Engineer: The target is an HTH tetR-type domain-containing protein from Actinomycetes.

Target sequence: MVKKTTGGRLTRHDWVHAGFAAVIDSGIEALAVEPLAARMGTTKGSFYWHFADRAELVTAVLDVWEQLATGAVVDELGQVADPRERLRMLLGVVFRDADEDRFEHAVHSAATHPQVVPALARVTASRVGFLTDLFLELGLPRARAHDRARIAYAAYLGHLQLRRLDPVGEPSPDAVRRYADELLAVLATP

Starting binder: MIFKSQLKKALRLLKKFLKFVRKRGGDDLSDFSEDAEIALRSFADALRKFRKSKDKKDRKKDDFDLRFSAVYLINALEDFLYAAENQ

Here is the predicted structure of the unmutated complex.
Amino acid sequence: MVKKTTGGRLTRHDWVHAGFAAVIDSGIEALAVEPLAARMGTTKGSFYWHFADRAELVTAVLDVWEQLATGAVVDELGQVADPRERLRMLLGVVFRDADEDRFEHAVHSAATHPQVVPALARVTASRVGFLTDLFLELGLPRARAHDRARIAYAAYLGHLQLRRLDPVGEPSPDAVRRYADELLAVLATP
Amino acid sequence: MIFKSQLKKALRLLKKFLKFVRKRGGDDLSDFSEDAEIALRSFADALRKFRKSKDKKDRKKDDFDLRFSAVYLINALEDFLYAAENQ
């Protein structure tokens, strides 16, 4: 049962929140008007009060994802002066949450969806750019820093695929830390 | 987990919004922006729940709700303040 906000009426916030949860459970295709309305215990009419169409909902969900998964991370970690510590913290953050991994996988699996393509392109450019800058600060020349950033991001994308084979649930904090430590050792090599 | 930078941004924008409201003699935030009032209420509720969380499963959900509502609050406040500055 999807929760209701104060006042008993569903808001745009509620629809996007439910949409985010639906993607985690069932992928991008779960962002369809009738199934989502049914999931929330409401009508298609309620949906169209907030959104012109399905495309607007998909875009709204992806905009929140972009801010949560990239904007917030870049803002927070950009405050960390030591690039090796910044990398260590990044790796510790990105591998810790199974629901975030499921959302990420769903988005990357829909890489040809018209509403996903622009958001995915922006997020990828931002993340590779952040990693490239990080490796430049670690002392790699630009060409090597860019290659290393793409390797790091490819390892992350591979991780999303591998997690699909793991049991449902949260990874243990120790397993996350151990994996992040191994990846840091590989990525931080001169 | 919600980052300090996200909290700082939300609070900075909220202070600007409240100052705007106060200078115009307002005491009902929804008269200025219904979206911002809803977002603020949702954020405040999420923050209260997060601070009270004891169970690991509840804390994970409460953490996501806090982070989600912070994004919504930031967006609503930015939209309002942009419109107010460009009218």

Analyst: All structures and binding effects here are computed predictions, not measurements.

Engineer: The first round changes the binder with D65→V and Y72→F. How does it compare with the start?

Analyst: It scores far below, so the start remains the baseline. On binder helix 3, F72 keeps the tyrosine's contacts with target H13, V16 and V64, but valine cannot make D65's hydrogen bond to target H17. Binder S42 also leaves target H13. The lost bond is a plausible cause, though the mutations aren't separated.

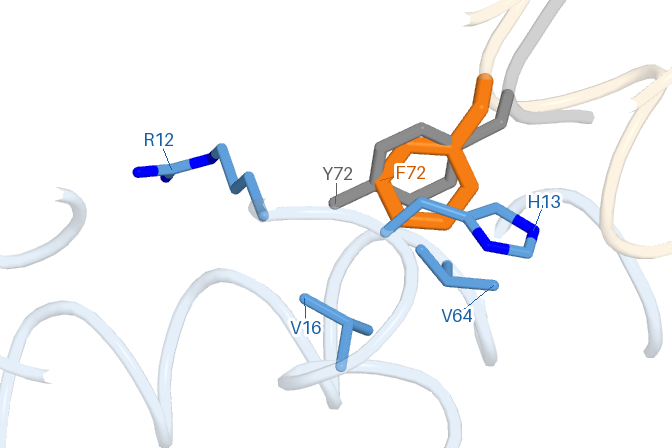
Y72→F beside target R12, H13, V16 and V64, with the old side chain gray, the new one orange and the target blue. Here and below, any dashes link polar atoms that lie close in one sampled model; the text counts only contacts that most of the models share.

Engineer: What about K4→Q, on helix 1?

Analyst: It is predicted to be neutral and isn't kept. Both residues hydrogen-bond to target E76 through the backbone, which probably makes the side chain unimportant.

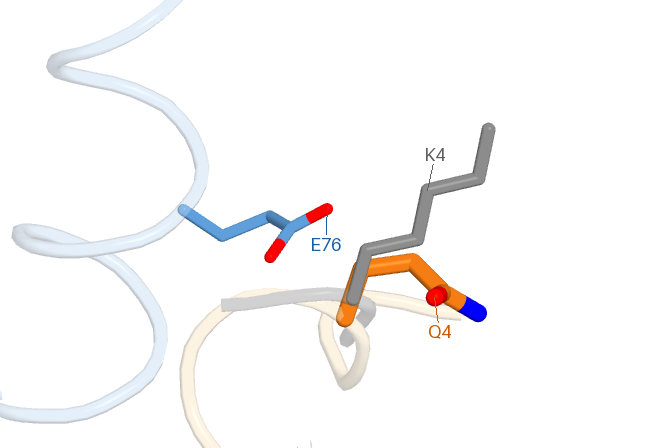
K4→Q beside target E76.

Engineer: And K60→H with F64→Q, on helix 3?

Analyst: The pair is predicted to destabilize the complex greatly. K60's salt bridges to target D97, D99 and E170 disappear, and the shorter, mostly uncharged histidine only grazes D97. Glutamine gives up F64's aromatic contact with target F20, and binder S42 loses target H13. Either mutation could be responsible.

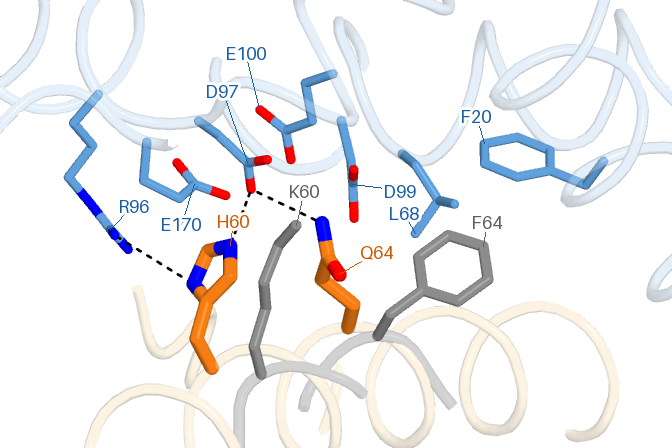
K60→H and F64→Q with target F20, D97, D99, E100 and E170.

Engineer: What happens with F3→A and K60→R?

Analyst: That is a predicted loss. F3, in the N-terminal loop, lies against target A72, V73 and E76, whereas alanine just brushes E76. Arginine stays positive but retains only the salt bridge to target E170. Binder S5 also loses a hydrogen bond to target E76. The two mutations' shares are unclear.

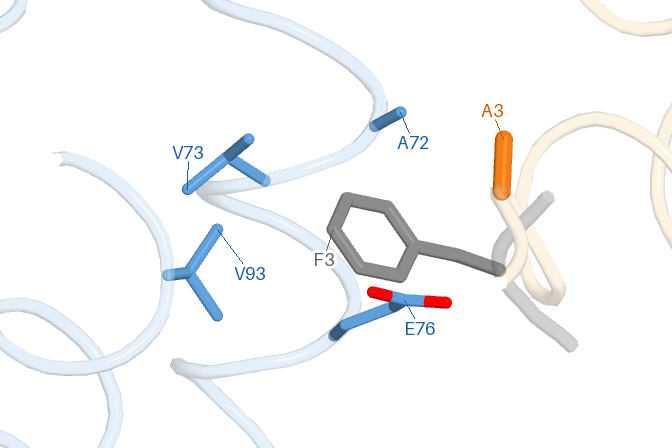
F3→A with target A72, V73, E76 and V93.

Engineer: How does V71→P fare?

Analyst: It is predicted to be strongly deleterious. V71 rests against target V64, Q67 and L68, and with proline the binder can't be placed reliably. Proline lacks a backbone amide hydrogen, so it probably disrupts helix 3, which carries much of the interface.

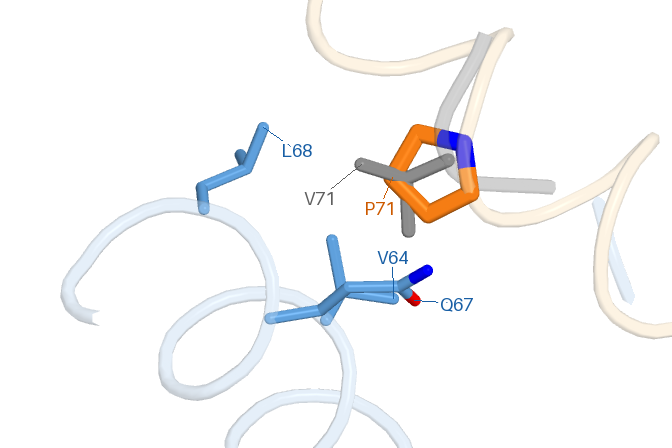
V71→P with target V64, Q67 and L68.

Engineer: What do S42→A and D65→N do?

Analyst: They are predicted to stabilize the complex, and both enter the baseline. A42, on helix 2, still touches target H13, and N65 still hydrogen-bonds to target H17. Binder Y72 actually loses target V64, and binder N75 its bond to target Q67, so the contacts don't explain the gain. Alanine favors helices and asparagine removes a charge, but neither effect is isolated.

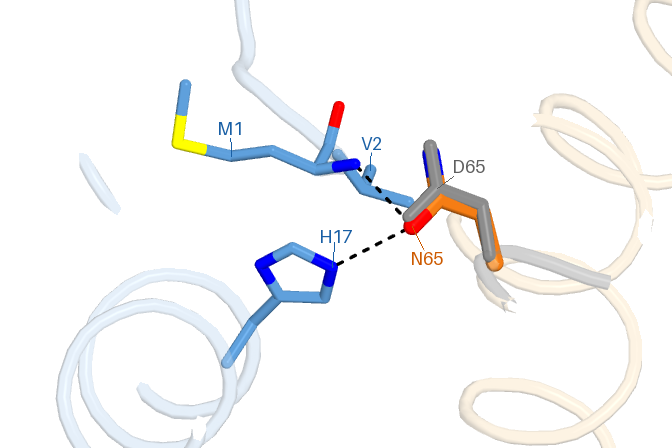
D65→N with target M1, V2 and H17.

Engineer: What comes of S53→A?

Analyst: It scores level with the baseline, which stands. Neither residue makes lasting contact with the target from this binder loop.

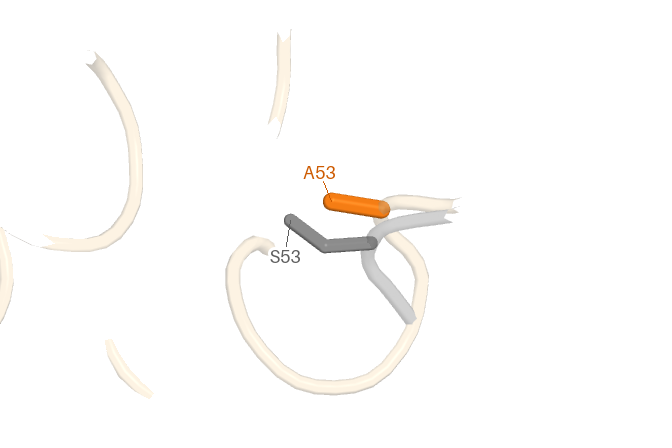
S53→A, with no target residue close enough to draw.

Engineer: And F3→R?

Analyst: It scores below the baseline. The ring's contacts with target A72, V73 and E76 vanish, arginine finds no stable partner, and the binder shifts position. Together with the alanine variant, this suggests the patch prefers a large hydrophobic group, despite E76's charge.

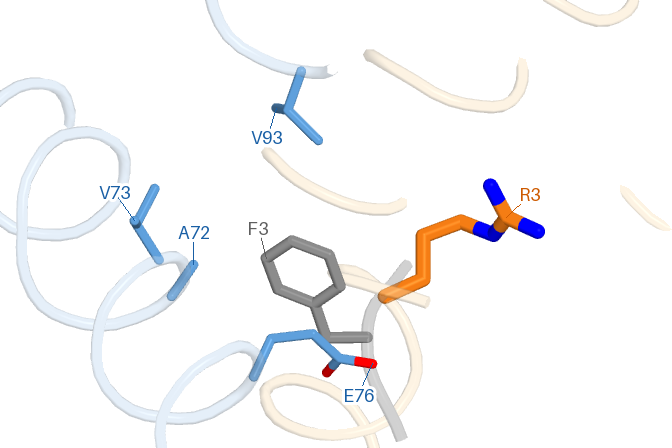
F3→R with target A72, V73, E76 and V93.

Engineer: What does reversing a charge with K4→E do?

Analyst: The predicted effect is negligible, and lysine stays. In this round, both residues only skim target E76. As with glutamine, the side chain seems to contribute little.

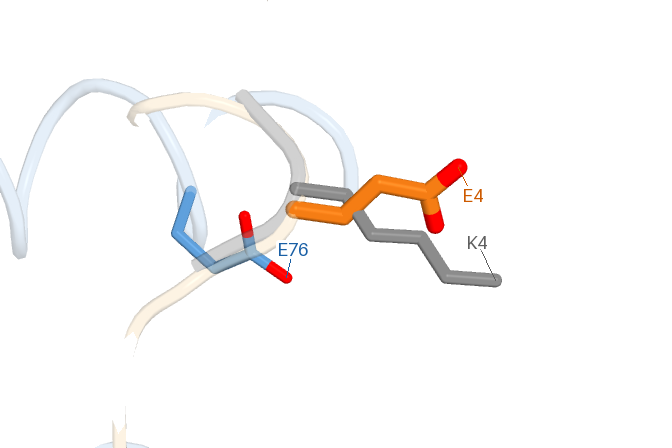
K4→E beside target E76.

Engineer: What about N65→L?

Analyst: That brings a large predicted loss. Leucine touches target H17 but cannot hydrogen-bond to it, and a new bond from binder S69 to target H13 doesn't compensate. Aspartate and asparagine both make the H17 bond, while valine and leucine don't, so this position appears to need a polar partner for the histidine.

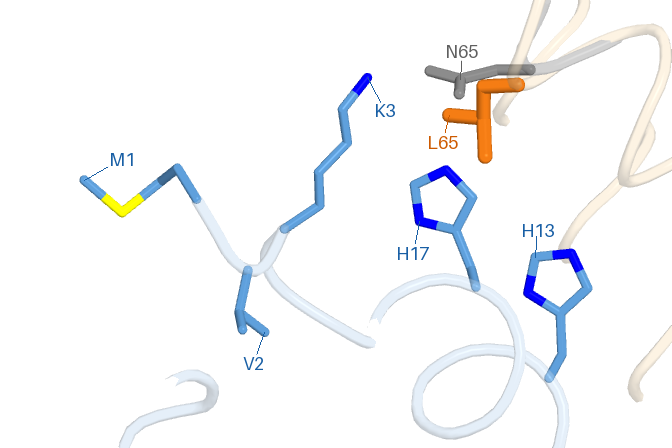
N65→L with target M1, V2, K3, H13 and H17.

Engineer: And Y72→E?

Analyst: It is predicted to be deleterious. Tyrosine covers target H13 and V16, while glutamate keeps only H13. A carboxylate is probably a poor substitute for a ring next to that nonpolar valine.

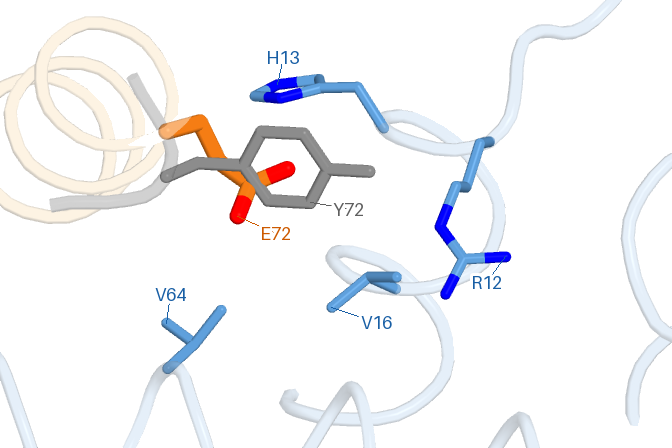
Y72→E with target R12, H13, V16 and V64.

Engineer: How about N75→D, further along helix 3?

Analyst: It is predicted to destabilize the complex. Asparagine lightly touches target D63, V64 and Q67, and aspartate holds none of them. Such faint contacts explain little, but repulsion from target D63 may contribute.

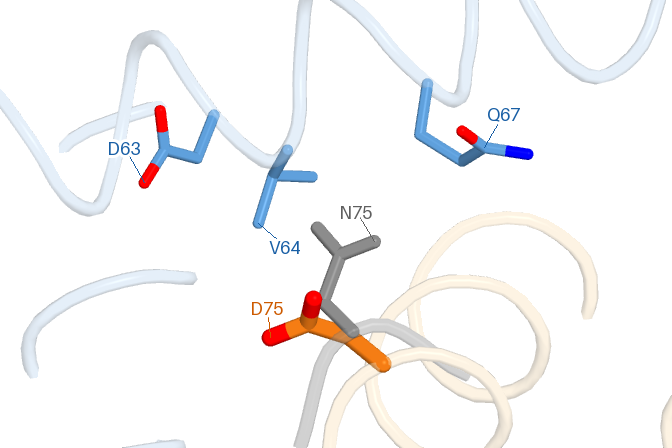
N75→D with target D63, V64 and Q67.

Engineer: What happens when K60→E is combined with F68→N?

Analyst: The design scores far below the baseline, and no dependable binding arrangement emerges. K60 had paired with target E170, which glutamate would repel. F68 had nestled among target H13, V16, H17, F20 and V64, a space too large for the small, polar asparagine to fill. Either change might suffice.

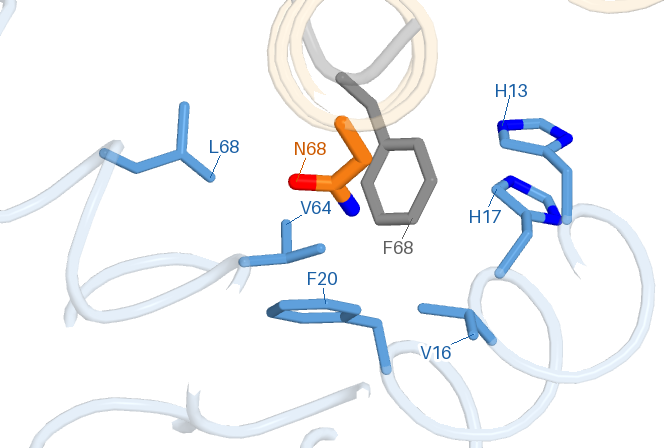
F68→N with target H13, V16, H17, F20, V64 and L68.

Engineer: What does I38→D do on helix 2?

Analyst: It gives a predicted gain and joins the baseline. Aspartate keeps isoleucine's contact with target T11 and adds a salt bridge to target R9. Binder E34 now pairs with R9 too, and binder Y72 hydrogen-bonds to target R12. An acidic group seems well matched to this arginine-bearing edge of the site.

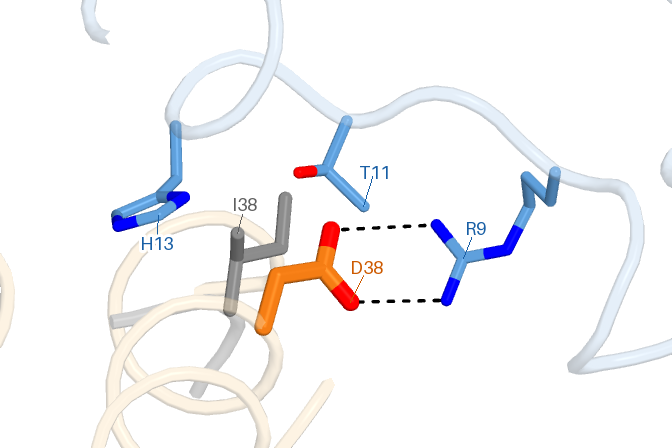
I38→D with target R9, T11 and H13.

Engineer: And D35→W with V71→M?

Analyst: Together they score below the baseline. On helix 2, tryptophan leans against target R12, which aspartate hardly reached. Methionine keeps target Q67 and L68 but loses V64. Binder D38 trades its packing against target T11 for a hydrogen bond, and both it and binder Y72 bond to target H13's backbone. However, binder E34 loses its salt bridge to target R9. The added bulk may unsettle the fit, though neither mutation is tested alone.

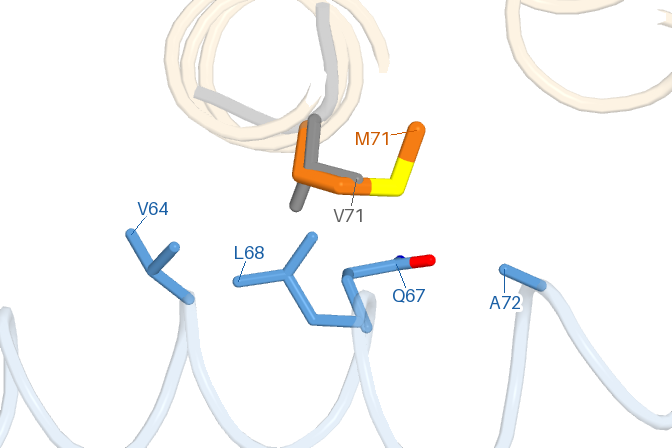
V71→M with target V64, Q67, L68 and A72.

Engineer: How does F68→M do?

Analyst: It is predicted to be severely deleterious. Methionine keeps target H17 and F20 and reaches target L68, but lets go of H13, V16 and V64. Binder N75 regains its bond to target Q67 without rescuing the design. Hydrophobicity alone seems insufficient here, and the broad, rigid ring probably matters.

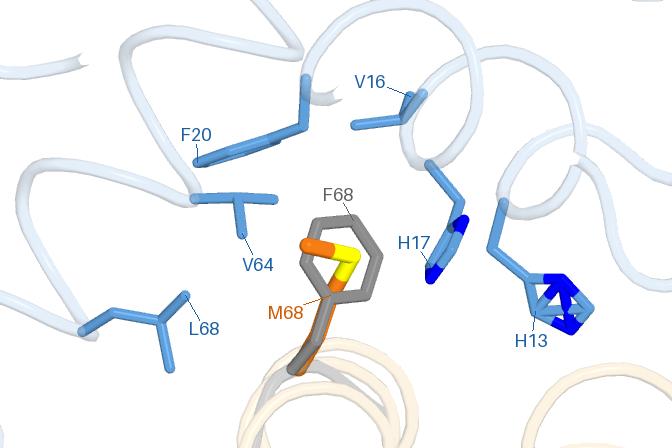
F68→M with target H13, V16, H17, F20, V64 and L68.

Engineer: What about M1→S with V71→A?

Analyst: The pair is predicted to be neutral and isn't carried forward. Serine gives up the terminal methionine's contact with target V93 and only grazes target E76. Alanine keeps target Q67 and L68 but loses V64, which binder Y72 picks up, while binder F64 loses target L68. Position 71 appears to tolerate a smaller residue, at least in this pairing.

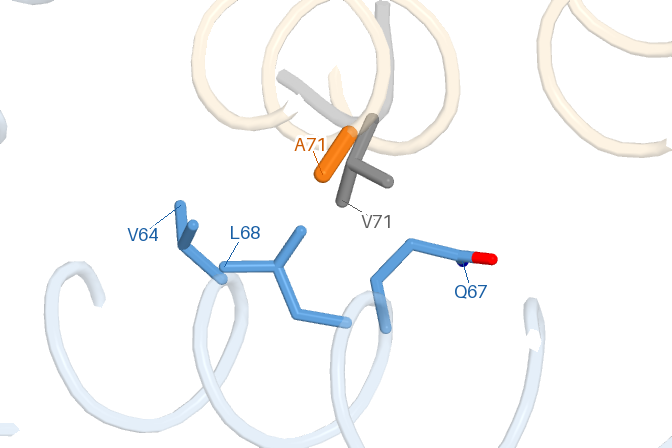
V71→A with target V64, Q67 and L68.

Engineer: Which design is best overall?

Analyst: The one carrying I38→D, S42→A and D65→N. It scores far above the start, with a confidently predicted interface.

Final binder: MIFKSQLKKALRLLKKFLKFVRKRGGDDLSDFSEDAEDALRAFADALRKFRKSKDKKDRKKDDFNLRFSAVYLINALEDFLYAAENQ

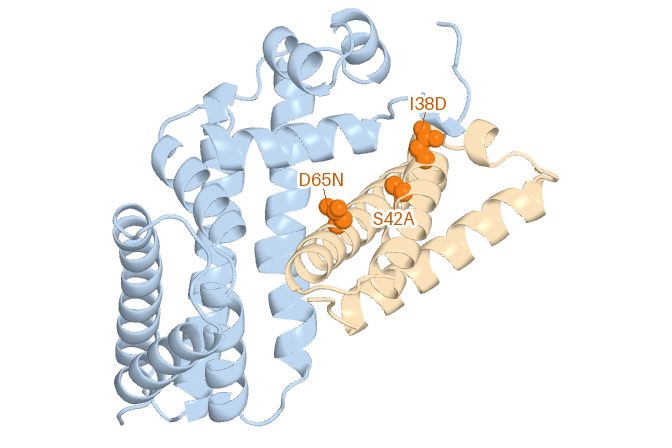
The final complex, with the target pale blue, the binder pale orange and side chains that differ from the start as orange spheres.

Engineer: So what does this target want from a binder?

Analyst: The predictions favor a core built on binder helix 3. That means phenylalanine at 68 among target H13, V16, H17, F20 and V64, a ring at 72 over target H13 and V16, and a hydrogen-bonding residue such as asparagine at 65 for target H17. A compact nonpolar residue suits 71. F64 against target F20 and K60 by target E170 look worth keeping, though they were only changed in pairs.

At the edges, they favor a large hydrophobic residue at binder position 3, over target A72 and V73, and an acid at 38 facing target R9. Alanine fits at 42, while 4 and 53 appear tolerant. They disfavor proline at 71, aliphatic residues at 65, aspartate at 75, charged replacements for the rings at 3 and 72, and giving up the ring at 68.